# Shaping a minibinder against a DUF309 protein

The target is a DUF309 domain-containing protein from the Nitrospinae/Tectomicrobia group. Its site is a largely helical surface, with a hydrophobic patch bordered by charged side chains.

Target sequence, possibly one domain of the protein: MPAYPIPWSEDSEAGLFLFNQREYWCAHEAWEQVWKASSDPPVRKFYQGLIQLAAGYVKLQQRHYKGALANLRKGLERFRELDDAVGDVEVPILYKQIVNQSRGVRVSLLDQGEERVLARPWDLWPQIERRAPGEPA

Starting binder, 72 residues: SPSEEAREALRKLEKLLREALSAPPGGFTEEQRRRIEEAGREVIEATSSPRLKRGVESAVSRVIQRAESRNQ

The two are predicted to dock like this:
């Protein structure tokens, strides 16, 4: 199934890289530029979701857990209205990753405390996966 | 093309950063450090995005520091 097209830009690609390196402030800033530049409603909704996810992870790193979870929920609400991949991103896969992360944060806060949330191995923090070039949906 | 060049440089850097973070304790080498620093500079030189420049500088510094601390 073909992905919904987006125009490539350095800030679109940069945001994905930065998010995956836990550089959430810079990812947020990059995606804001892409969002501001687009007038296509599905593209704007996609980047709104990504911006809200990045804001959520900034708050998670700051131990502002209620604010983090609220931002992640808002980002998920944006993604729920998108059925398929947008650009290189499989939105339903990302949706599930963030749902699982949010649940994990809530459970860890109740059972294990803040240090265990932040000390999780790198590969348990979300990584936005990109479609392989030319791979069918 | 400049956009394809920046994209390729980013993928190269991303791979190197992932390898550094996946190295076992004591497994991060000076050669890996050099390659990461070089790849980071290539991205910075190829991009016009100030957000990407700042983020690459931060990511490179943080990943090297983490990988070197795990060597101890």
């Amino acid at each position: 199934m073909p992905a919904y097209p987006i125009p490539w830009s350095e800030d679109s690609e940069a945001g994905l890289f930065l998010f995956n390196q836990r550089e959430y402030w810079c990812a947020h800033e990059a995606w804001e530029q892409v969002w501001k530049a687009s007038s296509d409603p599905p593209v704007r909704k996609f980047y709104q979701g990504l911006i809200q996810l990045a804001a959520g992870y900034v708050k998670l790193q700051q131990r502002h857990y209620k604010g983090a979870l609220a931002n992640l929920r808002k980002g998920l609400e944006r993604f729920r209205e998108l059925d398929d991949a947008v650009g290189d991103v499989e939105v339903p896969i990302l949706y599930k990753q963030i749902v699982n992360q949010s649940r994990g944060v809530r459970v860890s806060l109740l059972d294990q405390g803040e240090e265990r949330v932040l000390a999780r191995p790198w590969d348990l923090w979300p990584q936005i996966e990109r479609r392989a070039p030319g791979e069918p949906a | 093309s400049p956009s394809e060049e920046a994209r390729e440089a980013l993928r190269k850097l991303e791979k190197l950063l992932r390898e550094a973070l996946s190295a076992p304790p004591g497994g991060f080498t000076e050669e890996q450090r050099r390659r990461i620093e070089e790849a980071g500079r290539e991205v910075i030189e190829a991009t016009s995005s100030p957000r990407l420049k700042r983020g690459v500088e931060s990511a490179v510094s943080r990943v090297i520091q983490r990988a070197e601390s795990r060597n101890q």

Binder helices 1 and 3 lie across the target's A14, F17 and L18, and the loop before helix 3 meets the target's E10 and D11. Every structure and effect described here is computed by a predictive model, not measured. Each candidate is made from the working design, the best so far, and compared with it.

## The edge near the target's W122 and E23

Q: Would an L21A candidate be preferred over the starting design?

A: No, the two are predicted to bind about equally, so leucine stays. In helix 1, L21 rests against the target's W122, which alanine hardly reaches. That contact seems to contribute little.

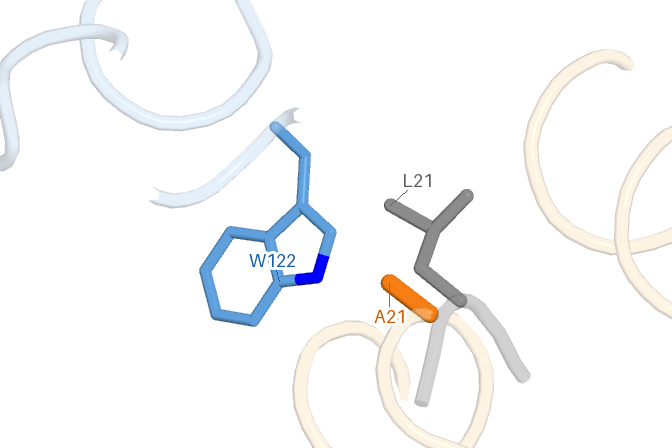
L21A beside the target's W122, with the old side chain gray, the new one orange and the target blue. Throughout, dashed lines are the polar contacts of just the one model drawn; the description keeps to bonds found in a majority of the models.

Q: Suppose we swap in R62P. Is that an upgrade?

A: No, it is a predicted downgrade. From helix 3, R62 forms a salt bridge with the target's E23 and hydrogen-bonds to its Q21 backbone. Proline makes no lasting contact and may also distort the helix.

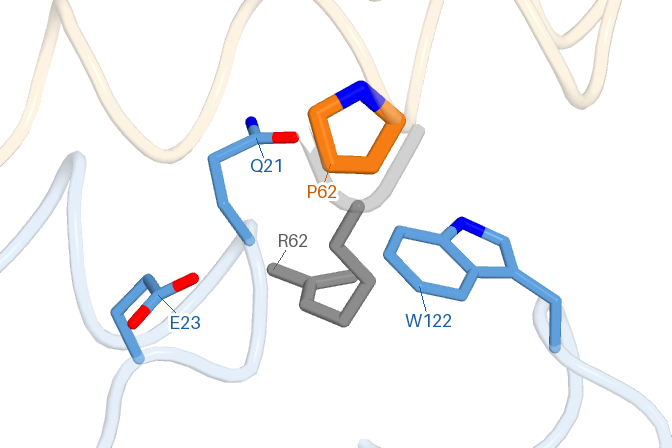
R62P with the target's Q21, E23 and W122.

Q: How does predicted affinity change with S3M and R62I together?

A: It falls sharply. Methionine at the start of helix 1 still meets the target's W8, but isoleucine only grazes its E23. Losing arginine's polar contacts is a plausible cause, though the pair does not isolate it.

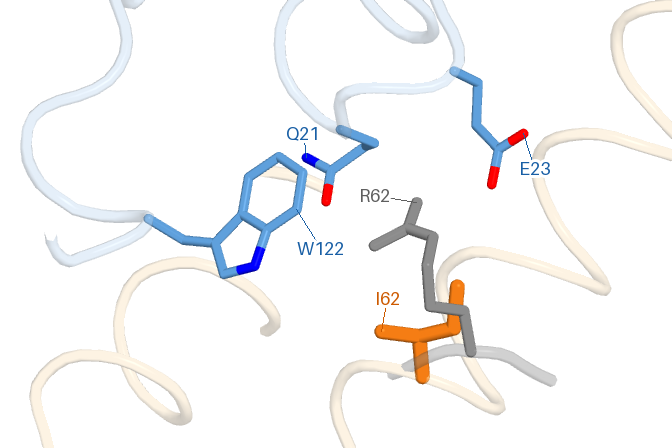
R62I near the target's Q21, E23 and W122.

## The charged rim and the target's A14

Q: Would a candidate with E14T and R51L be favored?

A: No, the working design is predicted to bind better. Threonine in helix 1 gives up a salt bridge to the target's R130 and most of the packing against its F17. Leucine in helix 3 still touches the target's E29 and A30 but cannot pair with its D11. Either loss could matter.

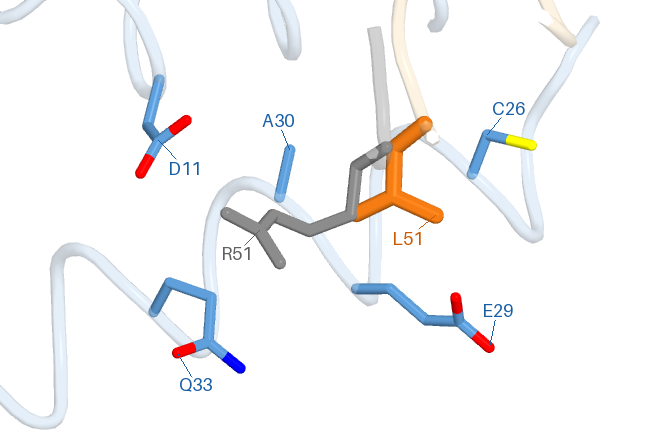
R51L among the target's D11, C26, E29, A30 and Q33.

Q: Say we introduce R7D. Does binding benefit?

A: No, the model makes it a step down. In helix 1, R7 lies against the target's W8 and E13 and pairs with its D88. Aspartate loses these contacts and puts a negative charge near E13, which probably repels it.

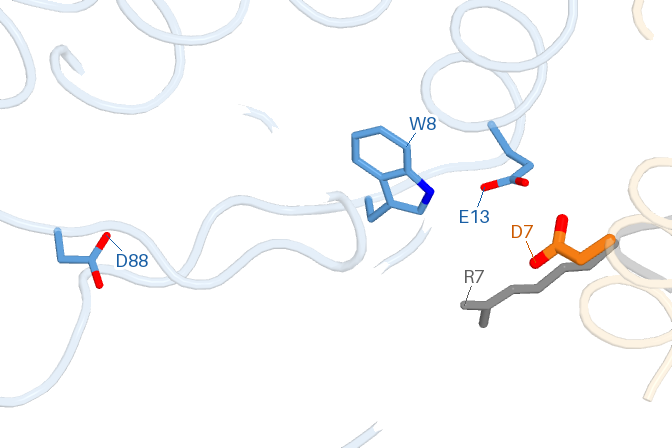
R7D with the target's W8, E13 and D88.

Q: What does L52F do to predicted affinity?

A: It falls. In helix 3, L52 touches the target's A14 and L18, whereas phenylalanine keeps only A14. The rigid ring presumably fits less well, so a larger hydrophobic group need not pack better.

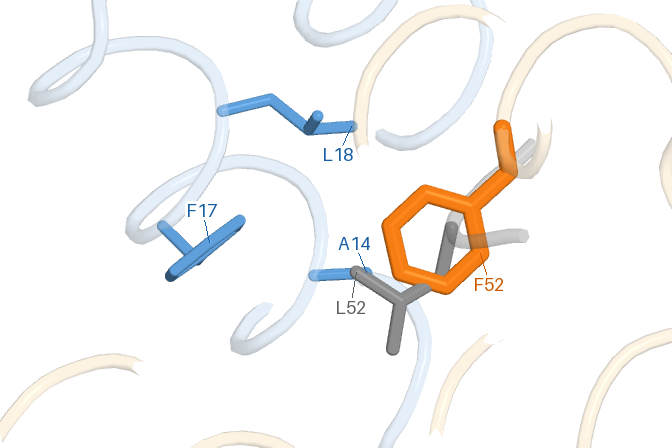
L52F beside the target's A14, F17 and L18.

Q: Would L17F with L52N be preferred over the working design?

A: No, predicted binding is far weaker. Phenylalanine at binder position 17, in helix 1, keeps leucine's contacts with the target's F17 and Q21. Asparagine hydrogen-bonds to the target's D11, while the binder's S49 and R51 lose their bonds to it. A polar residue at 52 may compete with its neighbors, though L17F could share the blame.

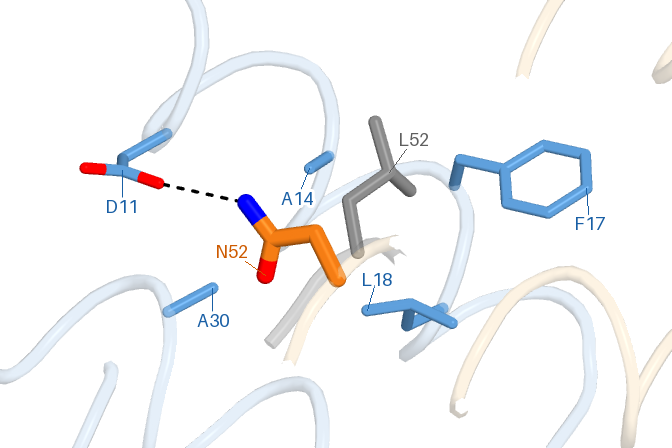
L52N amid the target's D11, A14, F17, L18 and A30.

## Around the target's F17 and Q21

Q: Suppose we make S3T and A59V. Is that an upgrade?

A: Yes, a predicted upgrade, and both edits enter the working design. Threonine meets the target's W8 as serine does. Valine in helix 3 sits against the target's Q21, though alanine's contacts with its E23 disappear. A slightly fuller side chain may fit more snugly, but the contacts do not explain the gain or assign it to either edit.

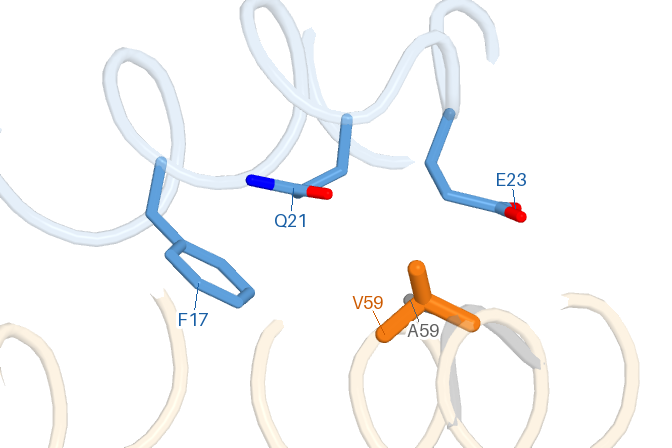
A59V with the target's F17, Q21 and E23.

Q: How does predicted affinity respond to L10R plus L17M?

A: It holds about steady, and neither helix 1 edit is kept. Arginine retains contact with the target's F17 and adds a salt bridge to its E13, while methionine replaces leucine against its Q21. Contacts lost by the binder's T3 and S49 may offset the new bridge.

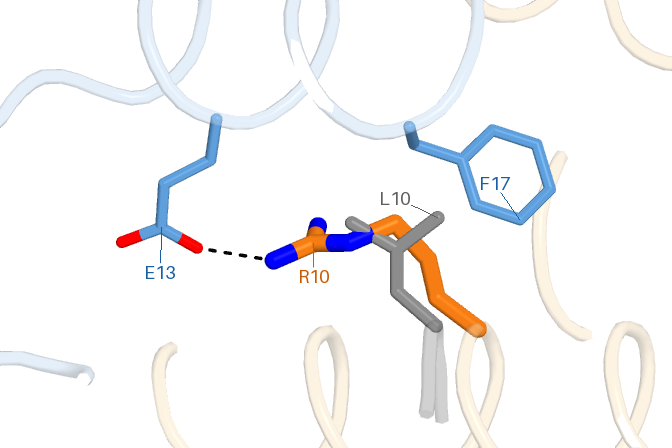
L10R beside the target's E13 and F17.

Q: Would R7D combined with G55A have the advantage?

A: No, the prediction favors the working design. Alanine in helix 3 settles against the target's F17 and L18, where glycine offers little. Aspartate now pairs with the target's R130 but again sits near its E13. Given its earlier result alone, R7D is the likelier liability.

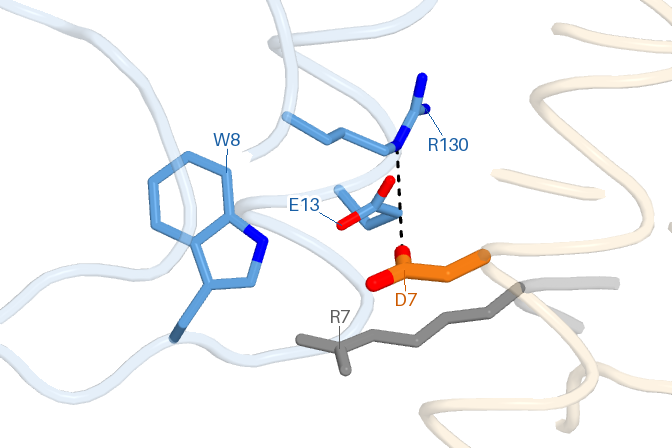
R7D near the target's W8, E13 and R130.

Q: Imagine swapping in E14M and V59G. Is that a step up?

A: No, it is a large predicted downgrade. The binder's E14 and V59 rest on the target's F17 and Q21, respectively. With both replaced, the model cannot place the binder reliably, so there are no new contacts to interpret.

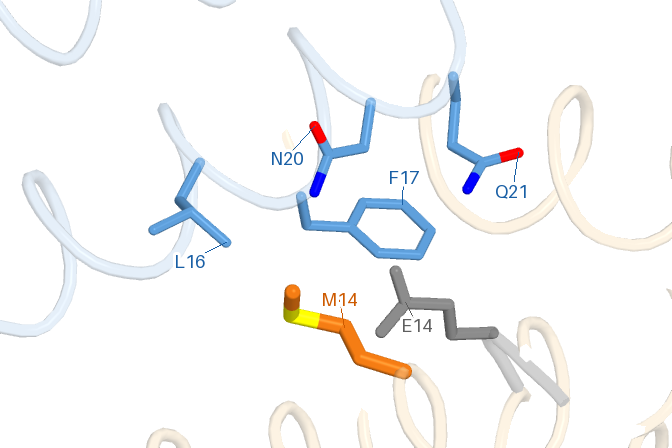
E14M with the target's L16, F17, N20 and Q21.

Q: Where does predicted affinity go with R51F and V56I, both in helix 3?

A: It goes down. Isoleucine makes fuller contact with the target's F17. Phenylalanine preserves packing against the target's E29, A30 and Q33 but forfeits the salt bridge to its D11. That loss may outweigh the added packing, although neither edit is tested alone.

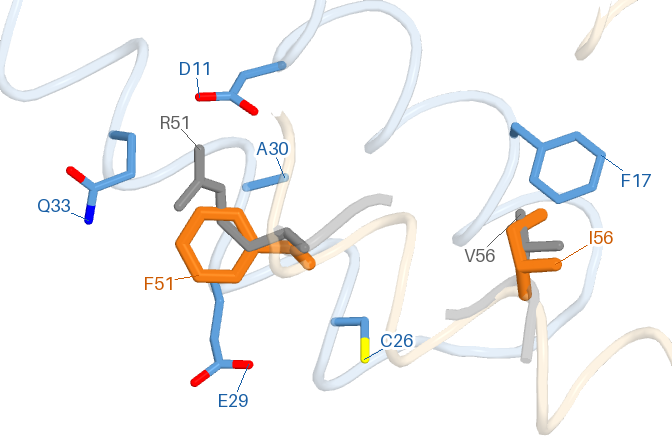
R51F and V56I with the target's D11, F17, C26, E29, A30 and Q33.

## The faces of binder helices 1 and 3

Q: Would G55A alone be preferred?

A: Yes, it is predicted to bind better, and it joins the working design. The added methyl group reaches the target's F17 and L18, probably filling a gap, and alanine also favors a helix more than glycine does. Elsewhere, the binder's E14 regains its salt bridge to the target's R130, while the binder's R51 loses its bridge to the target's D11. R7D evidently masks this benefit in the earlier pair.

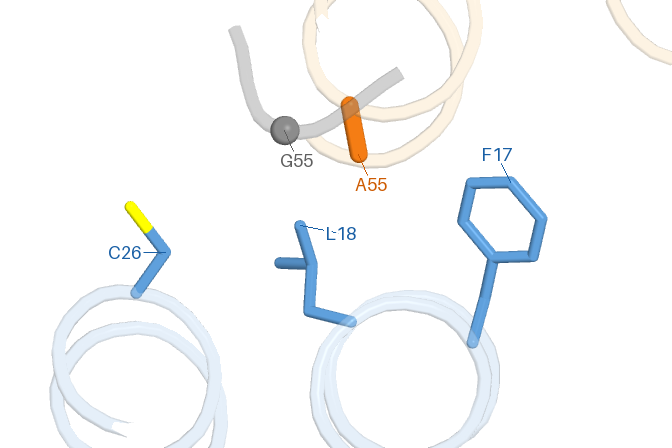
G55A beside the target's F17, L18 and C26.

Q: Suppose we try V59F. Is that an improvement?

A: No, it is a steep downgrade in the prediction. Valine now nestles against the target's F17 and Q21, whereas phenylalanine leaves the binder's placement uncertain. The ring may be too large for this space.

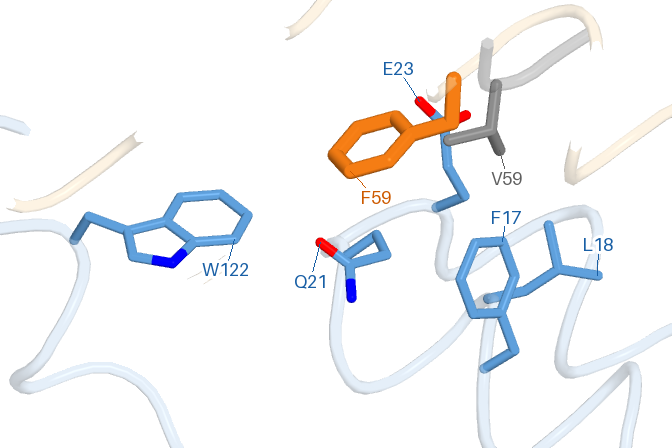
V59F among the target's F17, L18, Q21, E23 and W122.

Q: What happens to predicted affinity with E14M by itself?

A: It drops steeply, and again no trustworthy arrangement emerges. Glutamate both lies against the target's F17 and pairs with its R130, and methionine cannot supply that charge. This edit could account for the earlier result with V59G, leaving glycine's own effect unknown.

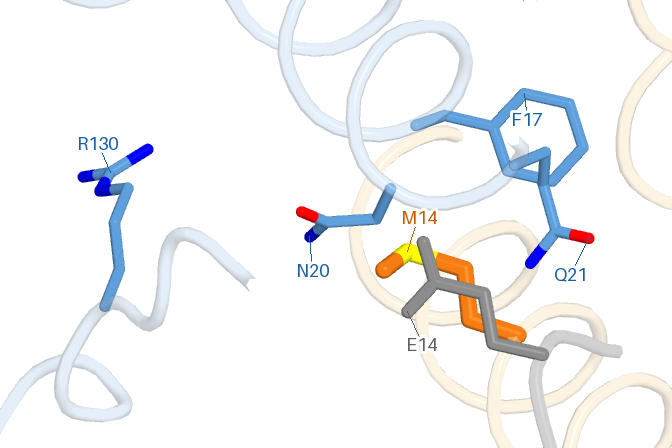
E14M near the target's F17, N20, Q21 and R130.

Q: Would a candidate with R51L and S58Y be favored?

A: Yes, it is predicted to bind better, and both edits are kept. Leucine lies against the target's D11, A14 and A30. Tyrosine, farther along helix 3, reaches the target's E23, where serine has no stable contact by now. Since R51 has already lost its salt bridge, replacing it may cost less than before, but neither edit can be credited alone.

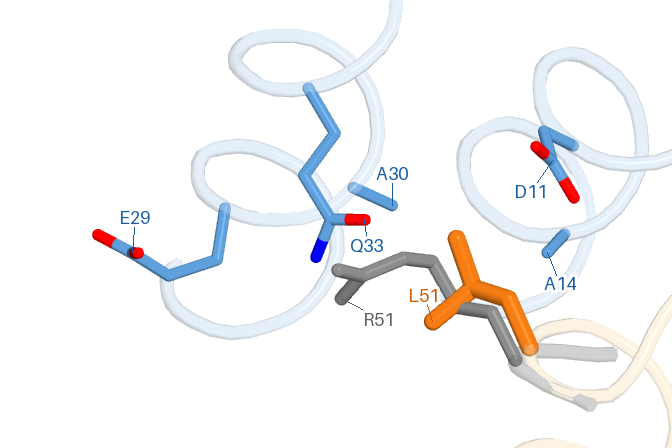
R51L with the target's D11, A14, E29, A30 and Q33.

## The interface as a whole

The best design overall carries S3T, R51L, G55A, S58Y and A59V. It is predicted to bind far better than the start, and its interface is modelled with confidence.

Final sequence: SPTEEAREALRKLEKLLREALSAPPGGFTEEQRRRIEEAGREVIEATSSPLLKRAVEYVVSRVIQRAESRNQ

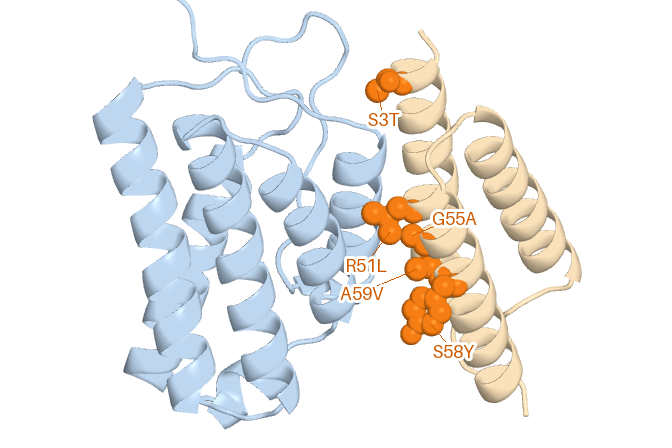
The final complex, with the target pale blue, the binder pale orange and side chains that differ from the start as orange spheres.

The predictions favor closely fitted hydrophobic side chains over the target's A14, F17 and L18. The binder supplies L10, L13 and L17 from helix 1, and L52, A55, V56 and V59 from helix 3. Size appears to matter, since alanine is preferred to glycine at 55, while phenylalanine is disfavored at 52 and strongly so at 59. Leucine at 51 and tyrosine at 58 are supported only as a pair.

Around that patch, the predictions favor complementary charges, with the binder's R7, E14 and R62 facing the target's E13, R130 and E23, respectively. The small polar loop residues T47 to S49 hydrogen-bond to the target's E10 and D11, though no edit tests them. On this evidence, avoid an acid at binder position 7, an uncharged replacement at 14, proline at 62, and probably isoleucine at 62 or asparagine at 52.